# Editing a nanobody against a viral CARD-like caspase

The target was the CARD-like caspase of Singapore grouper iridovirus.

Target sequence: MYTSNCMLKRRRTFIERSSESTVVGIIKRMQEIGVINRGEACEIMECNPTRADKARRIIDSVRKKGNCACTVFVREIMTMDQELAVLMELE

Starting nanobody, numbered sequentially along the chain: QVQLQESGGGLVQAGGSLRLSCAASGGTSGTRIYGWFRQAPGKEREFVAASIVAVGVTYYADSVRGRFTISRDNAKNTVYLEMNSLKPEDTAVYYCAASRGYLSENSDADGYGFWGQGTQVTVSS

Backbone model:
Amino acid sequence: MYTSNCMLKRRRTFIERSSESTVVGIIKRMQEIGVINRGEACEIMECNPTRADKARRIIDSVRKKGNCACTVFVREIMTMDQELAVLMELE
Amino acid sequence: QVQLQESGGGLVQAGGSLRLSCAASGGTSGTRIYGWFRQAPGKEREFVAASIVAVGVTYYADSVRGRFTISRDNAKNTVYLEMNSLKPEDTAVYYCAASRGYLSENSDADGYGFWGQGTQVTVSS
């Protein structure tokens, strides 16, 4: 299980090393599977002009939603972007 | 509204195996987490296992890790608990539970909004 604390340790790497395609993709995927709703997804995409701002907003939103949401986020990164998963030290 | 019905409980000798089933119906498409809990006489209900639907990740209580397996058949909307190497301490009523939301802790029974009626498992020494 990936806890909120586990995500906090990996936060900087996610923000600094994620590509724009991964950040946009993970936001859309989190909406599709119900971790965030459409309004949350739109706010992240429209109110955060840089890749890093979007990355910060999505990982922080997921962290606040609890351990099960964090686990879903990690598993989707591992599926979507294996290189980033290695950099973040995900299993 | 999700409805859950357990089956497959019974009497089994220590060291034996048993598979519990939980048939889910009524709006199951929004279910995010399925869990199994158990309650022995005179004890509090305790977490056994959980599965996050979207990604298939499973969790187990330490007391059952390596012996029990939670799984799901999407086509049948059925959740299973396969129990191997059963011990007398596993004797309990087993409950299936479901949540429509992602929980802060999947081991917290209070987070689950939908419950089955339970099925008795008795392990003789």

All structures and outcomes described here were predicted by computation, and none was tested at the bench.

## Hydrogen bonds from the three binding loops

Trial 1 made the edit Y59Q in CDR2, and the predicted interface was far worse than that of the starting sequence, which served as the first working design. The binder's Y59 had rested against target M1 and formed a hydrogen bond with target T71. With glutamine there, the nanobody could not be placed reliably on the target. Glutamine can also form hydrogen bonds, but it is flexible and lacks the broad aromatic face that suits a neighbouring methionine, so the ring was probably the important loss.

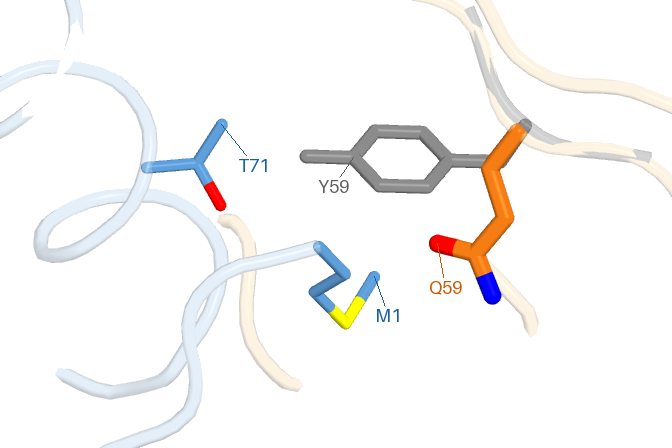
Y59Q laid onto the earlier pose, with the old side chain in gray, the new one in orange and target M1 and T71 in blue. Only one of the repeated predictions is pictured each time, with dashes for its possible hydrogen bonds; only those that persist from model to model count as bonds in the text.

In trial 2, the R32M variant was predicted to bind far less tightly than the working design. R32, in CDR1, had donated a hydrogen bond to the backbone of target I33, and the variant had no dependable binding position. Methionine keeps much of arginine's length but has neither its charge nor its hydrogen-bond donors, which suggested that reach alone was not enough here.

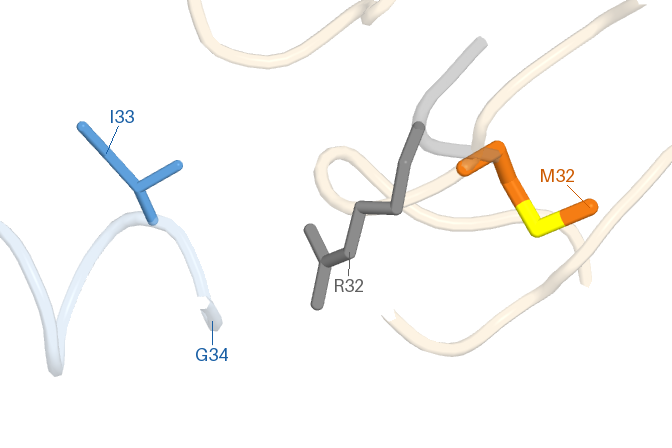
R32M beside target I33 and G34.

Computed affinity after Y102A, in trial 3, turned out far lower. This CDR3 tyrosine had lain against target G34, V35, C68 and V72 while hydrogen bonding to the backbone of target I33. Tyrosine suits such a site because its ring covers nonpolar surface and its hydroxyl can satisfy an exposed backbone group. Alanine's methyl group could replace neither function, and no convincing complex emerged.

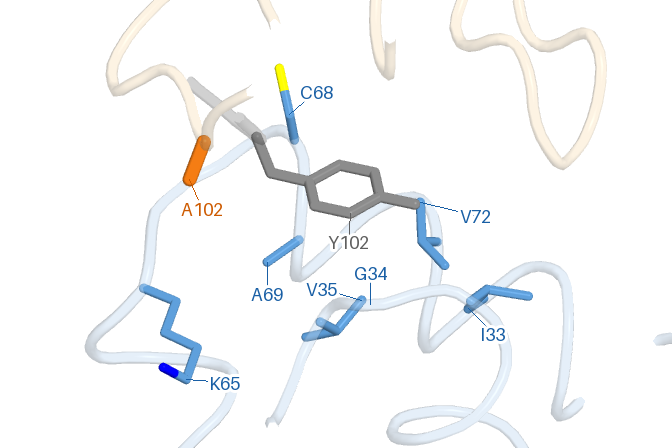
Y102A laid onto the earlier pose, among target residues including I33, G34, V35, C68 and V72.

Trial 4 introduced S104T in CDR3, and the predicted result was a steep decline in binding. S104 had used its own backbone to hydrogen bond with target N67, including a direct link between the two main chains. The threonine variant had no well-defined position on the target. Threonine adds only a methyl group, but that branch sits next to the backbone and may have disfavoured the loop shape these bonds required.

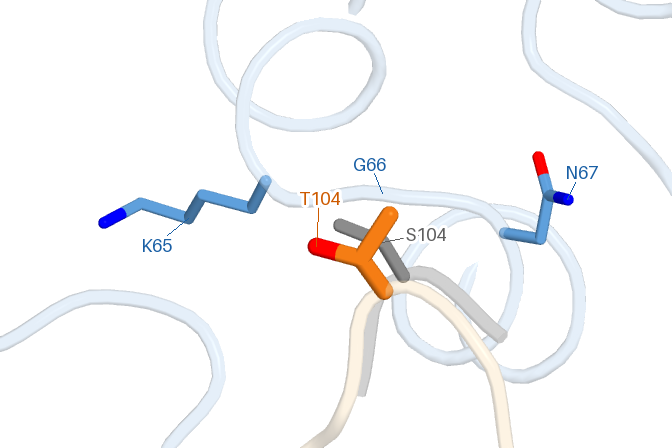
S104T near target K65, G66 and N67.

Making R32L in trial 5 sent predicted binding down. Leucine only grazed target I33, where arginine had made a hydrogen bond to the backbone. The penalty was smaller than with methionine, a difference the contacts did not explain. Both edits nevertheless suggested that a purely nonpolar side chain was a poor match for binder position 32.

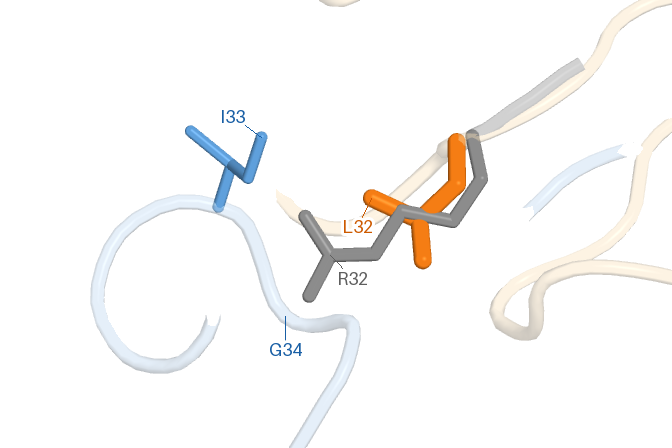
R32L beside target I33 and G34.

Following L103V, in trial 6, the target was expected to be bound far more weakly than by the working design. L103, in CDR3, had shared a backbone-to-backbone hydrogen bond with target C68. Valine made that bond with target G34 instead and touched target I33, G34, V35 and C68, as the nanobody moved to a different position.

In the new arrangement, binder R32 reached target G34, and Y102 reached target I36 and N37. However, the binder's own I33 left target C68, I52 left target T71, and V55 left target R75. New contacts therefore did not mean a better interface. As with threonine next door, branching close to the backbone may have distorted the loop. The starting sequence remained the working design.

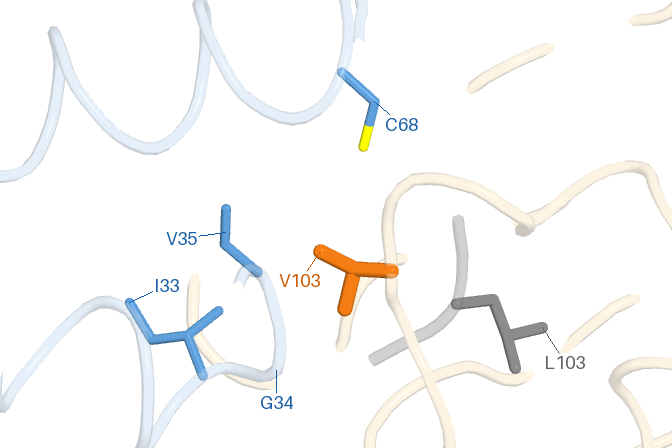
L103V with target I33, G34, V35 and C68, the old binder laid onto the new pose.

## Around target R75, N67 and M1

In trial 7, the modelled interface for V57D was better than that of the working design. V57, in CDR2, had leaned on target T71 and R75, whereas aspartate formed a salt bridge with R75. Valine can touch an arginine but cannot complement its positive charge, so the new pairing was the likely source of the gain. Binder Y59 lost its hydrogen bond to target T71 at the same time, which suggested that this bond was dispensable. V57D was carried forward.

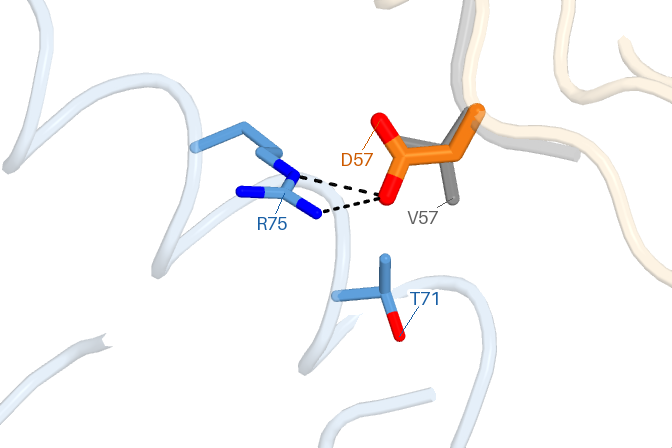
V57D beside target T71 and R75.

The S104D variant of trial 8 was predicted to bind far less tightly than the new working design. Serine's backbone hydrogen bonds to target N67 gave way to a complex too uncertain to interpret. Aspartate brings extra bulk and a negative charge, which the loop may have accommodated poorly in this particular sequence, but there were no reliable contacts to show why.

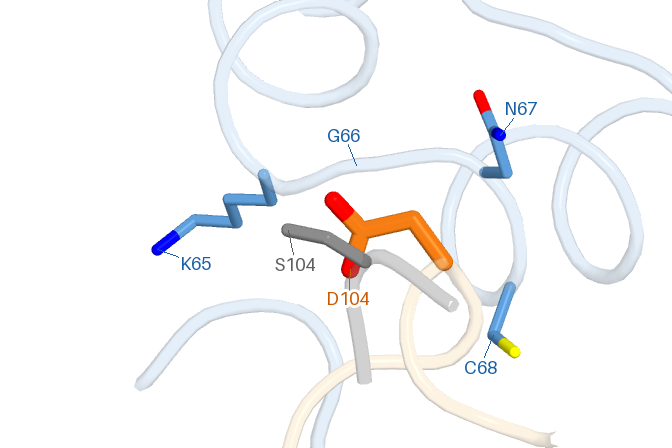
S104D laid onto the earlier pose, near target K65, G66, N67 and C68.

Predicted affinity after R32K/D57Y/Y59P, in trial 9, came out lower. K32 touched target G34 in place of arginine's hydrogen bond to target I33. Y57 gave up the salt bridge, lying instead against target M1, T71 and R75 and hydrogen bonding to the backbone of M1. P59 made no lasting contact, and binder I52 lost touch with target T71.

The new tyrosine seemed to take over part of the old one's role at M1, perhaps without repaying the lost charge pair. Because the edits came together, none could be blamed individually, and the set was dropped.

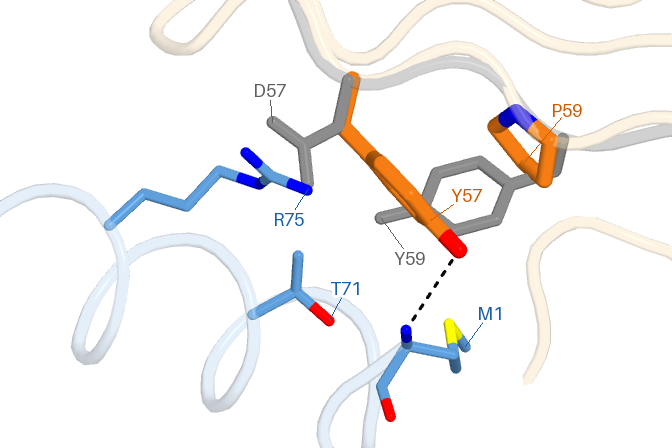
D57Y/Y59P with target M1, T71 and R75.

Trial 10 brought N106I to CDR3, and the computed outcome was an improvement in binding. Asparagine had touched target C68, and isoleucine kept that contact while also reaching target M1. Both target residues have sulfur-containing, largely nonpolar side chains, so a hydrocarbon probably suited them better than a polar amide. N106I joined V57D in the working design.

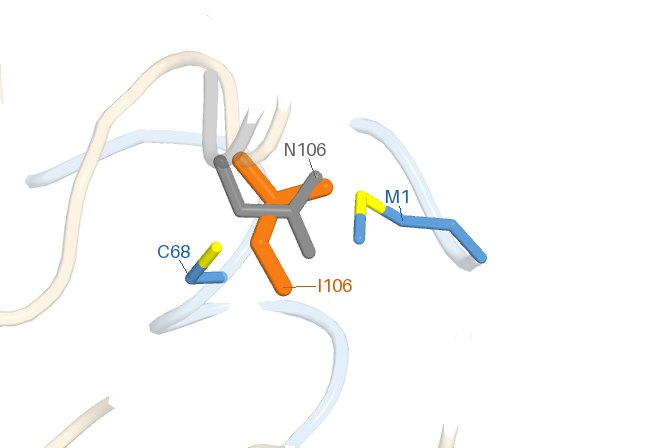
N106I beside target M1 and C68.

Making I33L/V55Y/E105Y in trial 11 sent predicted binding sharply down. Beforehand, the binder's I33 in CDR1 had rested on target C68, and V55 in CDR2 on target V72 and R75. E105 in CDR3, hydrogen bonded to target N67 in the starting design, by now only brushed it. The variant could not be positioned with any certainty. A reshaped side chain at 33 or a much larger one at 55 might have spoiled a close fit, but the trial could not separate the three edits.

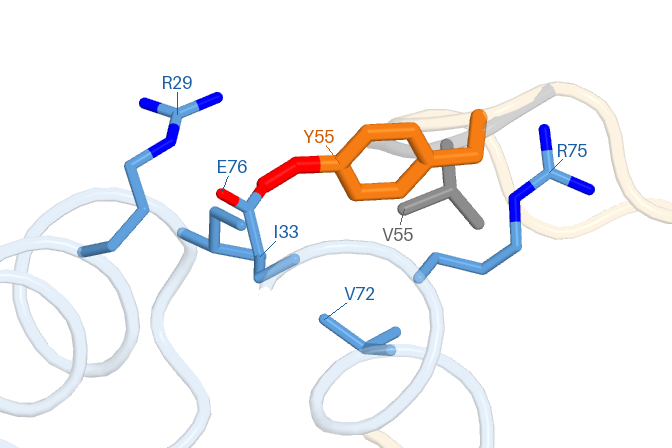
V55Y among target R29, I33, V72, R75 and E76.

## The target loops at G66 and G34

Following S104D in trial 12, the target was expected to be bound about as well as by the working design. D104 touched target G66 and kept a hydrogen bond from its backbone to target N67. Its side chain now bonded to the backbone of N67, replacing serine's link between the main chains.

The edit was not kept, but it had fared far worse in trial 8, and the only difference between the two variants was N106I. The added packing from isoleucine may have steadied CDR3 enough to tolerate aspartate. An edit's outcome could evidently depend on the sequence around it.

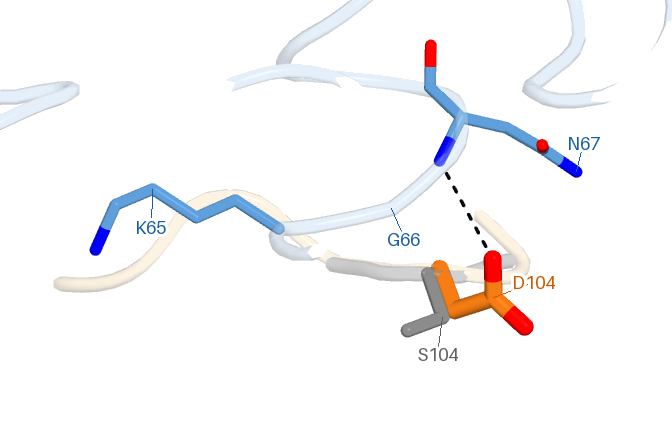
S104D near target K65, G66 and N67.

In trial 13, the predicted interface for R32K was about equal to that of the working design, which stayed unchanged. Lysine rested against target G34 and did not reproduce arginine's hydrogen bond to target I33. Since methionine and leucine had both done harm, a positive or at least polar tip may have mattered more than that particular bond, although those edits were made in an earlier sequence.

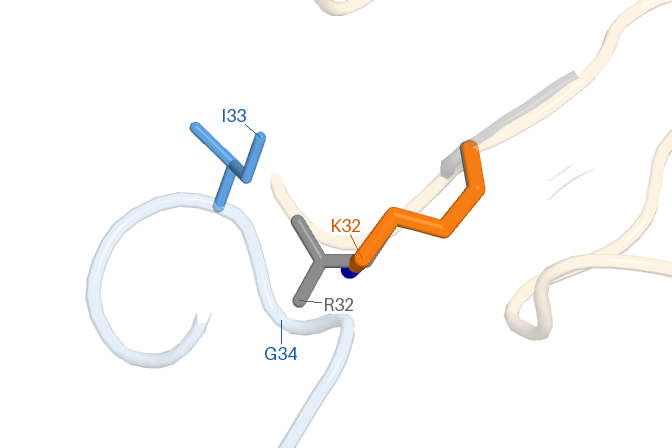
R32K beside target I33 and G34.

The R32K/S104D/E105D variant of trial 14 was predicted to bind more tightly than the working design. K32 again traded the bond to target I33 for contact with target G34. D104 touched target G66 and, in place of serine's backbone bonds, used its side chain to hydrogen bond with both the backbone and the side chain of target N67. D105 made no persistent contact, where glutamate had skimmed N67.

R32K and S104D had each been neutral in this same working design, and E105D was never tried alone. Shortening residue 105 may have helped D104 settle against N67, but the gain could be assigned only to the combination. All three edits were carried forward.

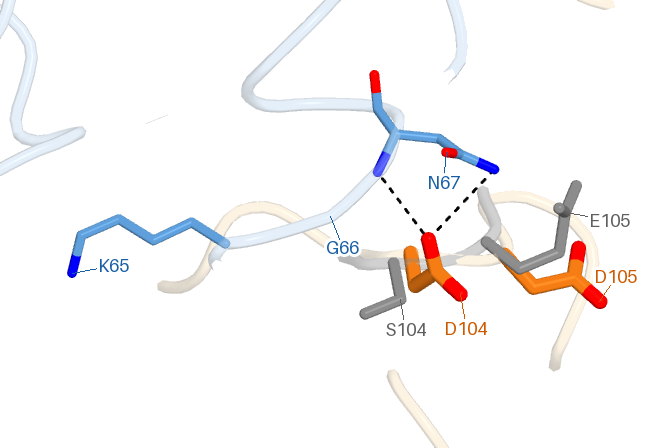
S104D/E105D near target K65, G66 and N67.

## The nonpolar surface at target V35, C68 and M1

Modelled affinity after Y102Q/L103Y/D104H, in trial 15, turned out far lower. Y102 had been covering target G34, V35, C68, A69 and V72, whereas glutamine held no stable contact. Y103 took over much of that site, including the hydrogen bond to target I33, but the main-chain bond from position 103 to target C68 was gone. H104 lost aspartate's contacts with target G66 and N67 and scarcely reached C68. The loop appeared to have slipped by one residue, suggesting that a tyrosine on this patch was not enough without the neighbouring hydrogen bonds.

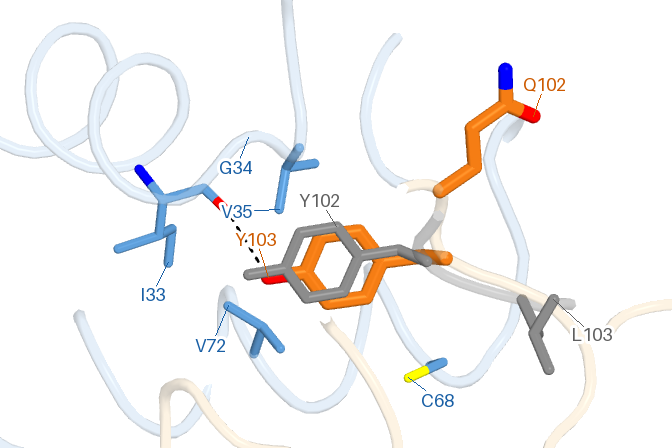
Y102Q/L103Y with target I33, G34, V35, C68 and V72, the old binder laid onto the new pose.

Trial 16 introduced Y59M, and the predicted outcome was a large decline in binding. Methionine touched target M1 as tyrosine had, and binder D57 gained contact with target T71. The losses appeared in CDR3, where Y102 left target A69 and D104 lost both its contact with target G66 and its bond to the side chain of N67. The local contacts did not explain so large a drop. Taken with Y59Q, it suggested that the rigid ring helped to orient the whole nanobody.

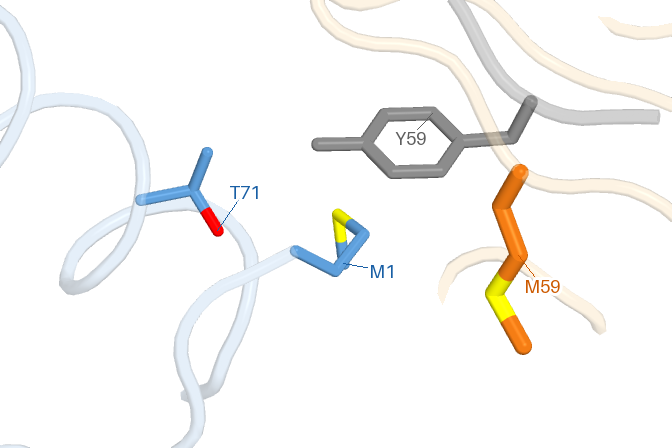
Y59M beside target M1 and T71.

Making D57Y/Y102S/L103I in trial 17 lowered predicted binding greatly and left no trustworthy arrangement of the two proteins. The edits removed the charge paired with target R75, took the ring off the patch around target V35, and added a branch beside the backbone that had bonded to target C68. Each resembled an edit in an earlier unfavourable trial, but their shares of the loss could not be told apart.

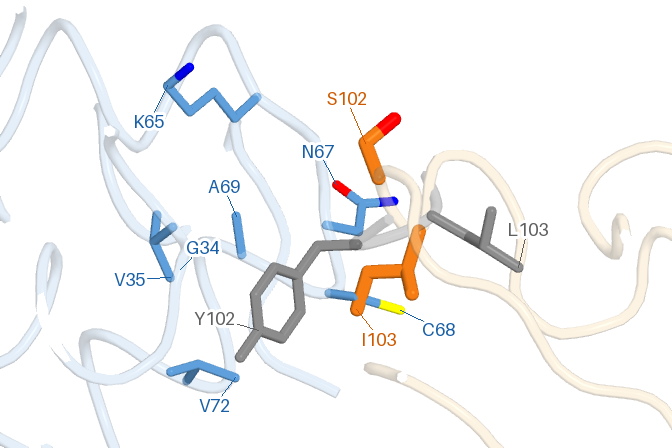
Y102S/L103I laid onto the earlier pose, among target residues including G34, V35, N67, C68 and V72.

## The interface as a whole

The best design overall came from trial 14 and carried R32K/V57D/S104D/E105D/N106I. It was predicted to bind far better than the starting nanobody, and its interface was modelled with confidence.

Final sequence: QVQLQESGGGLVQAGGSLRLSCAASGGTSGTKIYGWFRQAPGKEREFVAASIVAVGDTYYADSVRGRFTISRDNAKNTVYLEMNSLKPEDTAVYYCAASRGYLDDISDADGYGFWGQGTQVTVSS

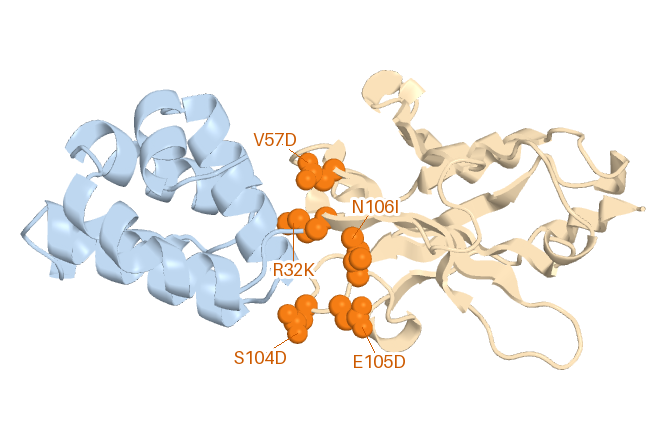
The final complex, with the target in pale blue, the binder in pale orange and the side chains that differ from the start as orange spheres.

The predictions favoured a binder that covered the nonpolar surface around target V35, C68 and V72 with a tyrosine at position 102, and that kept leucine at 103 with its backbone bonded to C68. At target M1, they favoured tyrosine at binder position 59 and a nonpolar side chain, isoleucine, at 106. Binder I33, I52, A54 and V55 supplied further packing, though none was edited alone.

Around that core, the predictions preferred aspartate at binder position 57 to pair with target R75, and arginine or lysine at 32 beside target I33 and G34. Position 104 engaged target N67 with serine or aspartate, although aspartate was tolerated only once I106 was present and was part of a gain only alongside K32 and D105. The predictions argued against replacing either binder Y59 or Y102, making position 32 nonpolar, or placing side chains that branch next to the backbone at 103 or 104.